# Side-chain changes at a nanobody's interface with SecB

The starting design was a 121-residue nanobody whose CDR2 lay along a strand of the preprotein translocase subunit SecB from Arcanobacterium, paired with it backbone to backbone. Every structure and binding outcome described here was computed, not measured.

Target sequence: MTLDKIALEHVKVVKSGVENLIRSENVQIDQADKLNVETNISFYVPQAINNELLVDVEFLIKTQIANVNIHVRGIYHSEDDLSALPKDYDWESFLSGQVVSDVLPYVRVYVSQLCGMIDIPAIPLMLKDRETMPAGEGV

Starting design: QVQLVETGGGLVQPGGSLRLSCTASGFNFYDNNMHWVRQAPGKGLEWLSGIQAGTNFRFYADSVKGRFTISRDNAKNTLYLQMNSLQPDDTAVYFCAKGDRPGTIRGIDYWGQGTQVTVSS

The two are predicted to dock like this:
Amino acid sequence: MTLDKIALEHVKVVKSGVENLIRSENVQIDQADKLNVETNISFYVPQAINNELLVDVEFLIKTQIANVNIHVRGIYHSEDDLSALPKDYDWESFLSGQVVSDVLPYVRVYVSQLCGMIDIPAIPLMLKDRETMPAGEGV
Amino acid sequence: QVQLVETGGGLVQPGGSLRLSCTASGFNFYDNNMHWVRQAPGKGLEWLSGIQAGTNFRFYADSVKGRFTISRDNAKNTLYLQMNSLQPDDTAVYFCAKGDRPGTIRGIDYWGQGTQVTVSS
């Protein structure tokens, strides 16, 4: 059983918020292009019902000027009945790959909207893949 | 030598919260999948949550959805589990584990000694 015939149909926002960290006395921000952006993504085991897959993903975006949290639900449709998937199916590759690629454009728009509510520029949403390997790990 | 040392367990009332910590040494912390697993009295091992190697991607079992939060501090080689809305059936020994895959305990190659969490009124 594979997920190669599955597509995102709809994205819903389950919960979102923004915390403004800029204060006149306590935060000095020279330029927006110097932001340190930390993005944490949380996945839950998807819920499969017939030909639909419900995928909950949470983004926590931390910076010096604001923290943003967004919980989205992706509603996927499969040509095949998903009840045939094993109960211990390994979702990691699908979640960290296709799901991230599918929802990121929506989350980027939502981040821009939330930032606008607190009068700050849109925080660029970039995912770190991996930190650089330590120098001593080579031959 | 790989070492995993859990702290932060204890007795808590239902609805309460605890934060578990796991200090790791003897391996490259950020290049390894890290997990929390528990064992309730008389029961088998239950995987709860994991962080994917080299990322901040976090994975959760359905049983702890919305209540538990995994995190890590790579500078301190420390893994955390924030547990909220605790109930009596969360009573267990909680283990920090090092492995190569979230969602399965078969990939775990090193365990901590565990810390007891007891939820009782």

With each chain numbered sequentially, binder Arg58 and Tyr60 made the backbone pairing, to target Ile41 and Phe43. Binder Phe57 and Phe59 rested against that strand and neighbouring helical residues, while framework Lys65 formed a salt bridge with target Asp56. Each design was made from, and compared with, the best one so far, called the current lead.

## Glycine 54 to aspartate

Gly54 in CDR2 only grazed target Asp129, Arg130 and Glu131. In silico, the aspartate variant's affinity was on par with the current lead. Asp54 found no lasting partner, suggesting that its charge had little to act on, and glycine was retained.

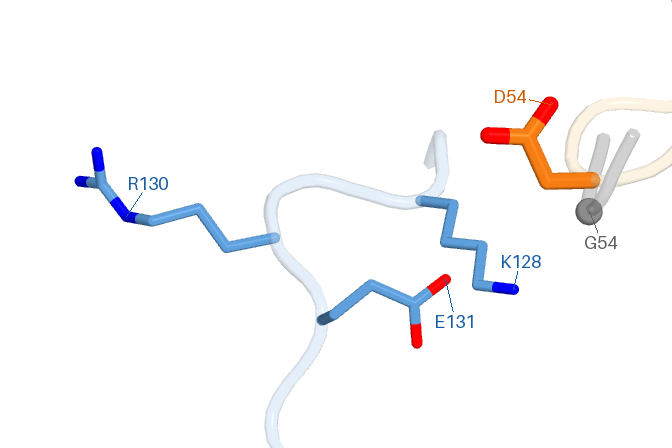
Glycine 54 to aspartate, with the old residue gray, the new one orange, and target Lys128, Arg130 and Glu131 blue. Here and below, any dashes link polar atoms that lie close in one sampled model; some don't hold up in repeat predictions, and the text doesn't count them.

## Phenylalanine 59 to lysine

Phe59 in CDR2 lay against target Phe43, Glu92 and Leu95. There was reason to expect that lysine would make binding far weaker. The variant could not be placed reliably and was dropped; a charged chain probably suited this largely nonpolar patch poorly.

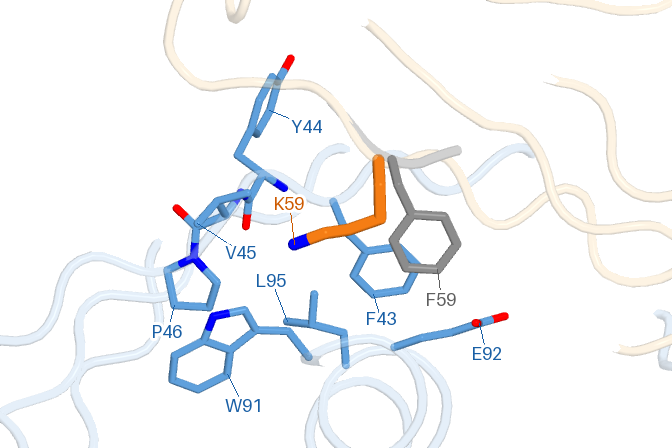
Phenylalanine 59 to lysine, laid onto the earlier pose beside target Phe43, Glu92 and Leu95.

## Phenylalanine 57 to threonine

Phe57 in CDR2 nestled among target Ile41, Phe43, Ser96 and Val100. Engineered into the current lead, threonine greatly loosened predicted binding. No dependable binding mode emerged, plausibly because a short, polar side chain left the ring's space unfilled. Phenylalanine stayed.

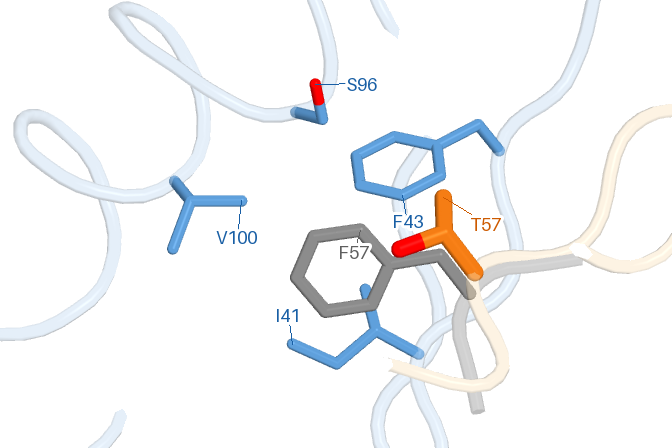
Phenylalanine 57 to threonine, laid onto the earlier pose beside target Ile41, Phe43, Ser96 and Val100.

## Threonine 55 to serine

Thr55 in CDR2 brushed target Asp129. The binder bearing serine was predicted to perform like the current lead, which was kept. Ser55 skimmed target Lys128, and binder Asn56 gained contacts with target Thr39 and Ile41. The lost methyl group appeared dispensable.

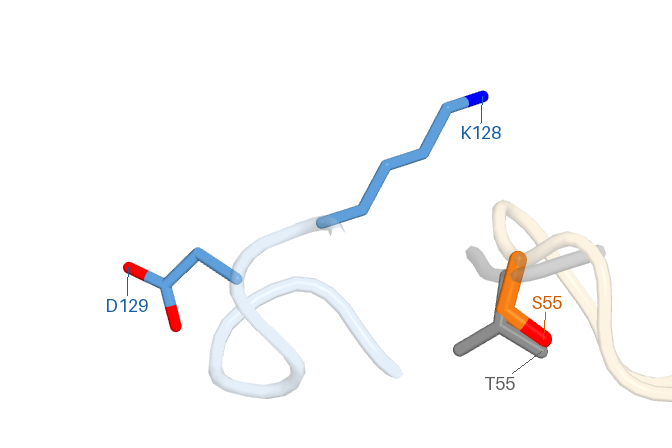
Threonine 55 to serine, with target Lys128 and Asp129.

## Phenylalanine 59 to methionine

Methionine replaced the ring that met target Phe43, Glu92 and Leu95. All told, this variant was predicted to bind far more weakly and was discarded. Its placement was uncertain, as with lysine, implying that the site needed the ring's shape as well as its hydrophobicity.

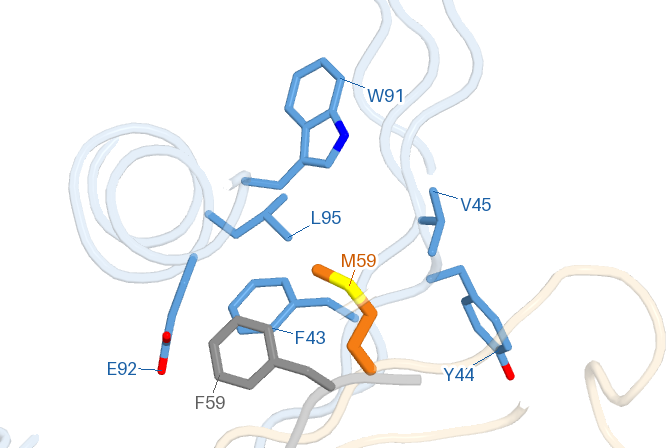
Phenylalanine 59 to methionine, with target Phe43, Glu92 and Leu95.

## Arginine 58 to glutamine

Besides its backbone pairing, Arg58 in CDR2 touched target Asn40 and Ser42 and hydrogen-bonded to the former. Computed affinity with glutamine matched the current lead, so arginine remained. Gln58 kept the pairing and hydrogen-bonded to target Ser42, while binder Asn33 gained a bond to target Glu92. One polar contact may simply have replaced another.

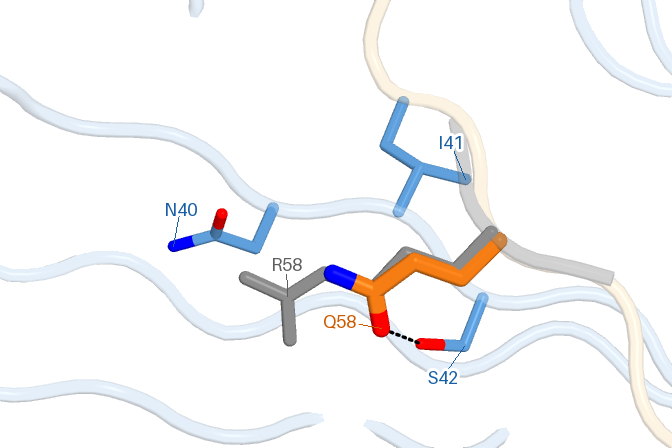
Arginine 58 to glutamine, with target Asn40, Ile41 and Ser42.

## Phenylalanine 57 to leucine

Leucine replaced the ring spanning target Ile41, Phe43, Ser96 and Val100. The change was expected to weaken binding and was not kept. Leu57 reached the first three but missed Val100, suggesting that it had suitable chemistry but too little reach.

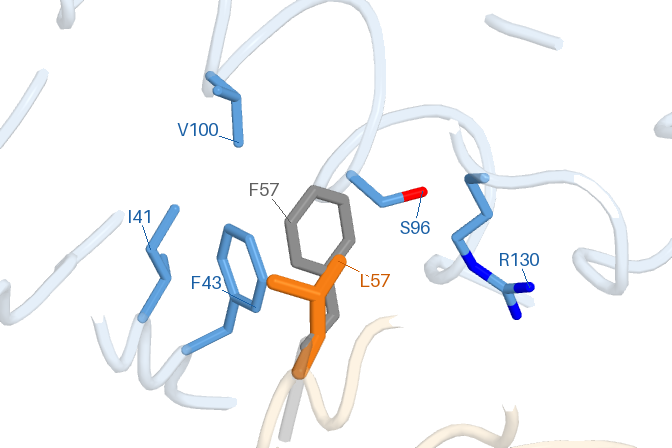
Phenylalanine 57 to leucine, with target Ile41, Phe43, Ser96 and Val100.

## Arginine 58 to leucine

This change removed the charged chain lying across target Asn40 and Ser42. Introduced into the current lead, leucine tightened predicted binding and was carried forward. Leu58 lost the Asn40 hydrogen bond but kept the backbone pairing and the Ser42 contact. Elsewhere, binder Asn56 paired with the backbone of target Ile41, binder Asp62 hydrogen-bonded to target Gln47, and binder Lys65 settled against target Asp56. The gain may therefore have come from better seating of the whole segment.

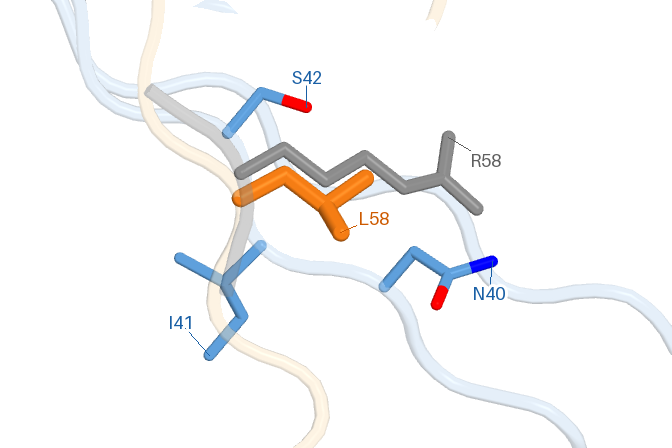
Arginine 58 to leucine, with target Asn40, Ile41 and Ser42.

## Leucine 58 to valine

Leu58 paired with target Ile41 and Phe43 and leaned on Ser42. The binder bearing valine underperformed the current lead in the predictions and was set aside. Val58 made the same contacts, so these did not explain the decline.

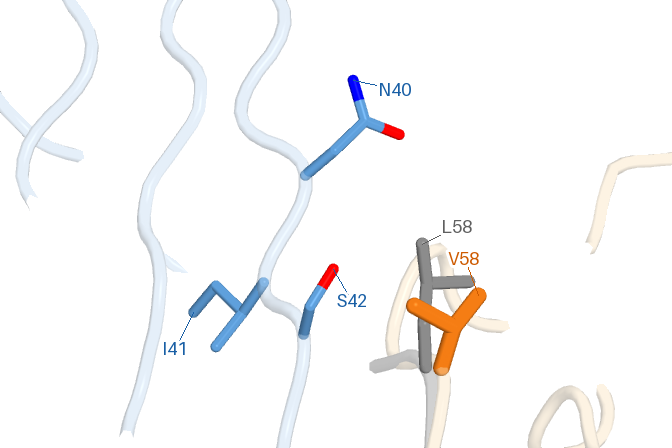
Leucine 58 to valine, with target Asn40, Ile41 and Ser42.

## Phenylalanine 57 to valine

In the current lead, Phe57 contacted target Ile41, Phe43 and Ser96. Overall, the valine variant was modelled as binding far more weakly and was dropped. Like the similarly sized threonine, it gave no trustworthy complex, pointing to lost bulk more than polarity as the problem.

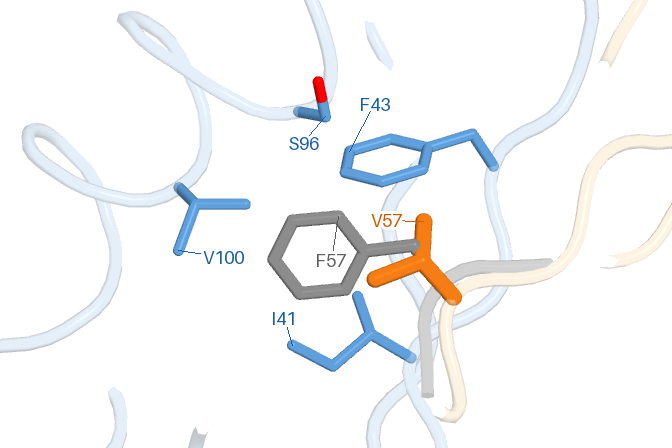
Phenylalanine 57 to valine, with target Ile41, Phe43, Ser96 and Val100.

## Glutamine 52 to lysine

Gln52 in CDR2 lay against target Glu92 and hydrogen-bonded to it. In silico, the lysine variant's affinity improved, and it became the current lead. Lys52 formed a salt bridge with Glu92 and a hydrogen bond to target Ser96, although binder Asp62 lost its bond to target Gln47. A long, positive side chain probably helped by matching the acid while reaching the serine.

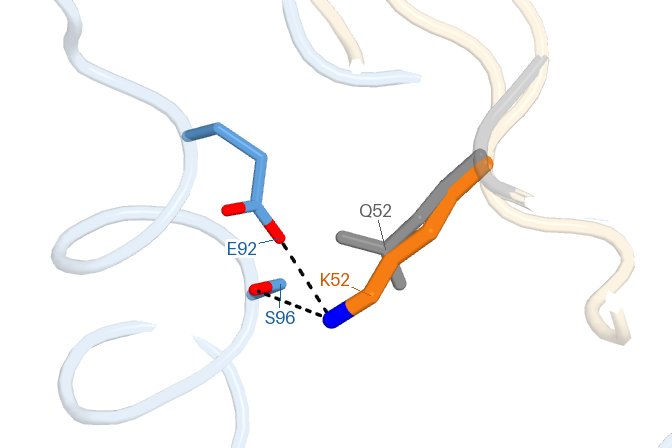
Glutamine 52 to lysine, with target Glu92 and Ser96.

## Tyrosine 30 to phenylalanine

Tyr30 in CDR1 made only glancing contact with target Asp129. Phenylalanine was expected to make binding neither stronger nor weaker, and was not adopted. The binder shifted, with Phe30 brushing target Arg130 and Met133 and binder Asp62 regaining target Gln47. The hydroxyl seemed to matter little.

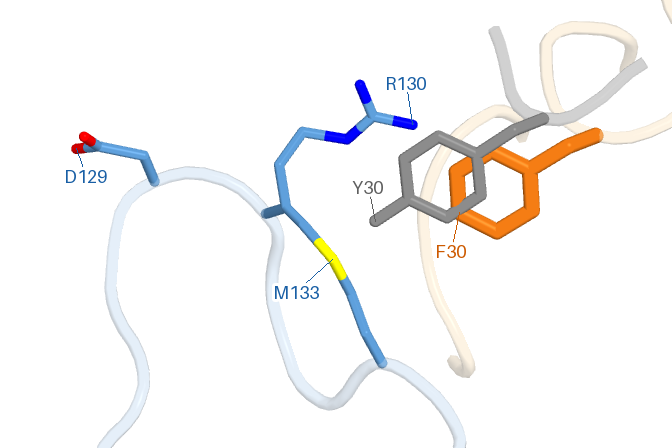
Tyrosine 30 to phenylalanine, with target Asp129, Arg130 and Met133.

## Lysine 52 to histidine

Lys52 engaged both Glu92 and Ser96 of the target. Placed in the current lead, histidine loosened modelled binding, so lysine stayed. His52 still touched and hydrogen-bonded to Glu92, as glutamine had, but lacked the salt bridge and the Ser96 bond. Its shorter, mostly neutral side chain was the likely cause.

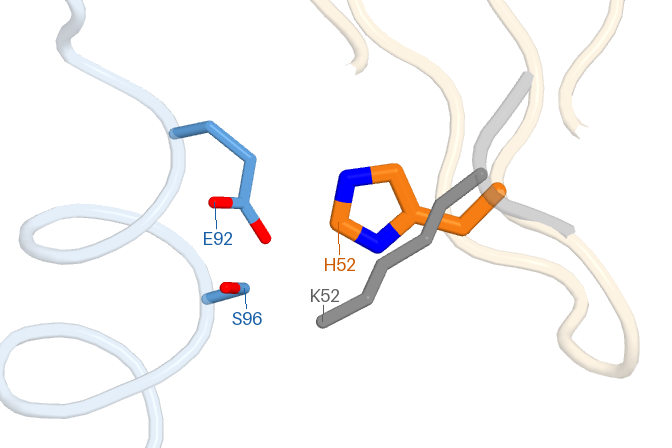
Lysine 52 to histidine, with target Glu92 and Ser96.

## Lysine 52 to serine

Serine replaced the same link to target Glu92 and Ser96. This binder was predicted to fall far behind the current lead and was discarded. Ser52, presumably too short, held no persistent contact. The binder moved, bringing its Trp47 onto target Val45 and its Arg101 onto target Asp90, but these contacts apparently could not compensate.

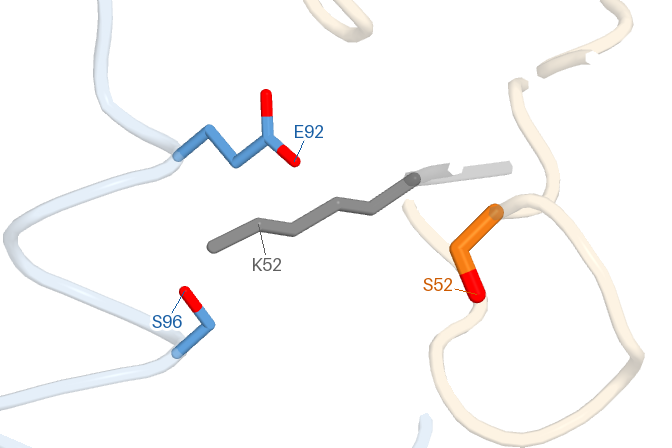
Lysine 52 to serine, with target Glu92 and Ser96.

## Leucine 58 to tryptophan

Leu58 now rested on both Asn40 and Ser42 of the target. All told, the tryptophan variant was predicted to bind no differently, and leucine was retained. Trp58 kept those contacts and the backbone pairing and added a hydrogen bond to Asn40, with further contacts appearing elsewhere. The site seemed open enough to accept extra bulk without rewarding it.

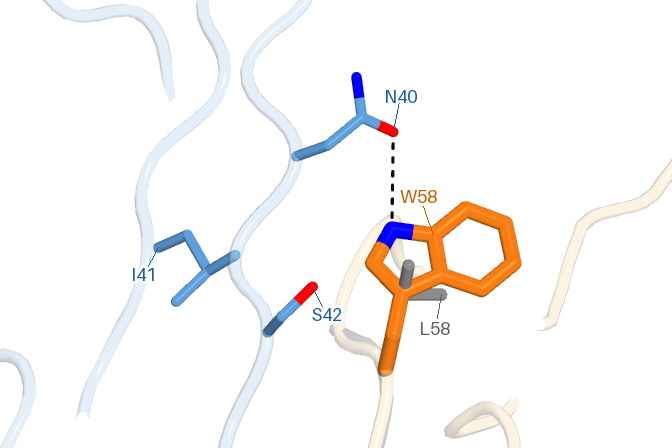
Leucine 58 to tryptophan, with target Asn40, Ile41 and Ser42.

## Glycine 103 to methionine

Gly103 in CDR3 had no consistent contact with the target. With methionine, computed affinity improved over the current lead, and the change was carried forward. Met103 lay against target Val45, Trp91, Glu92 and Leu95. Its flexible, nonpolar chain probably extended the buried patch beside binder Phe59, which shared the last two partners.

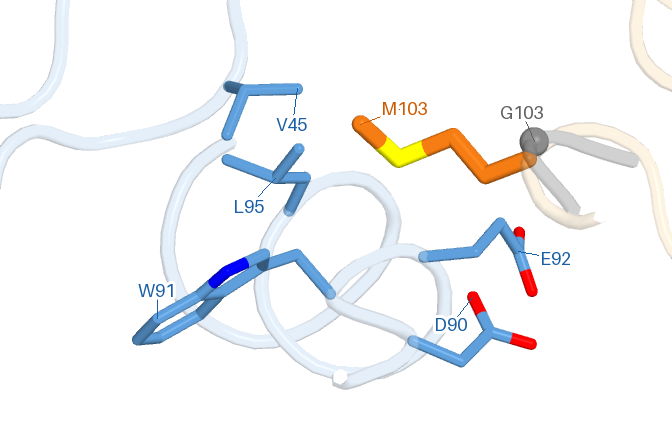
Glycine 103 to methionine, with target Val45, Trp91, Glu92 and Leu95.

## Asparagine 56 to alanine

Asn56 in CDR2 hydrogen-bonded to target Asn40 and to the backbone of Thr39 and Ile41. There was reason to expect unchanged binding with alanine, so asparagine stayed. Ala56 still touched Asn40 and kept the backbone bond to Ile41, suggesting that the side-chain hydrogen bonds added little.

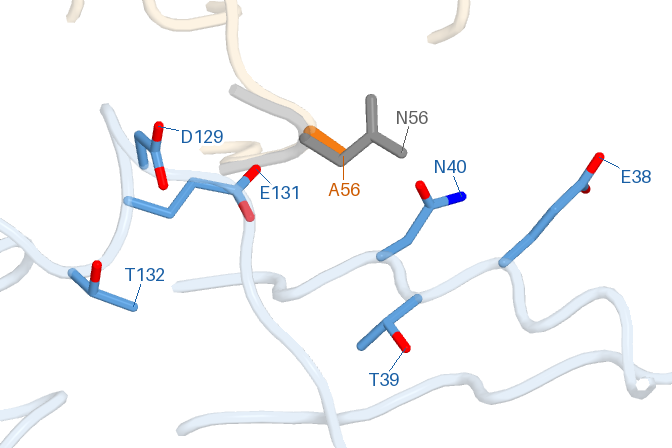
Asparagine 56 to alanine, with target Glu38, Thr39 and Asn40.

## Tyrosine 30 to phenylalanine alongside Met103

In the current lead, Tyr30 still only grazed target Asp129. Engineered into this background, phenylalanine preserved predicted binding and was not adopted. Phe30 met target Pro134, and binder Arg101 formed a salt bridge with target Asp90, but neither contact brought an evident benefit.

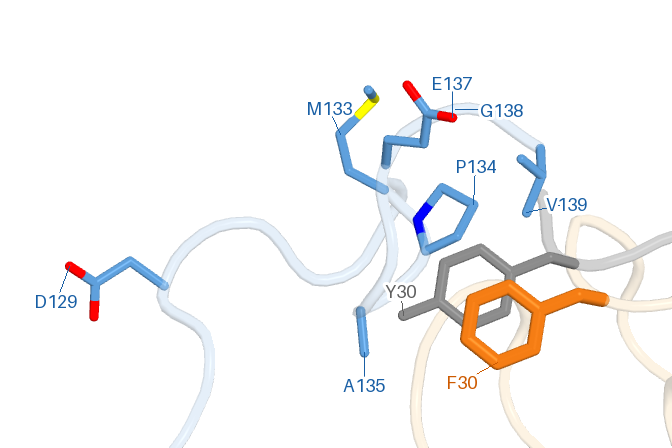
Tyrosine 30 to phenylalanine, with target Asp129, Met133 and Pro134.

## The design with Lys52, Leu58 and Met103

The best design combined glutamine 52 to lysine, arginine 58 to leucine and glycine 103 to methionine. It was predicted to bind far better than the start, with a confidently modelled interface.

Final design: QVQLVETGGGLVQPGGSLRLSCTASGFNFYDNNMHWVRQAPGKGLEWLSGIKAGTNFLFYADSVKGRFTISRDNAKNTLYLQMNSLQPDDTAVYFCAKGDRPMTIRGIDYWGQGTQVTVSS

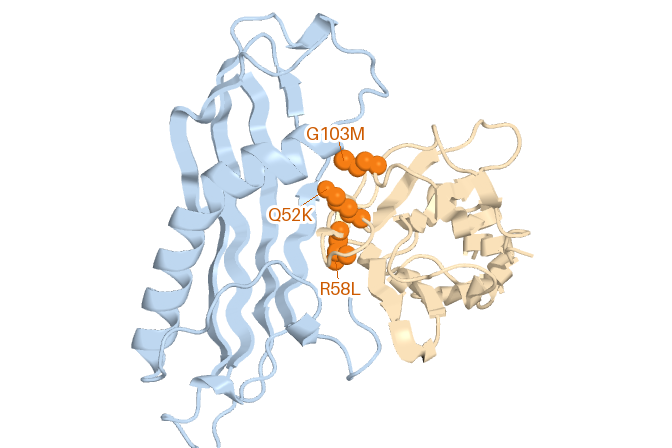
The final complex, with the target pale blue, the binder pale orange and the side chains that differ from the start as orange spheres.

The predictions favored a binder that paired its backbone, at positions 56, 58 and 60, with target Ile41, Phe43 and Val45, and covered the nonpolar surface between that strand and the helical residues. That surface called for phenylalanine at binder positions 57 and 59, supplemented by methionine at 103. Lysine suited position 52, opposite target Glu92, and leucine or tryptophan suited 58. Binder Lys65 and Arg106 formed salt bridges with target Asp56 and Asp88, respectively, though neither was varied.

The predictions disfavored smaller or nonaromatic residues at 57 and 59, neutral and especially short ones at 52, and valine, arginine or glutamine at 58. The changes tried at binder positions 30, 54, 55 and 56 made little predicted difference.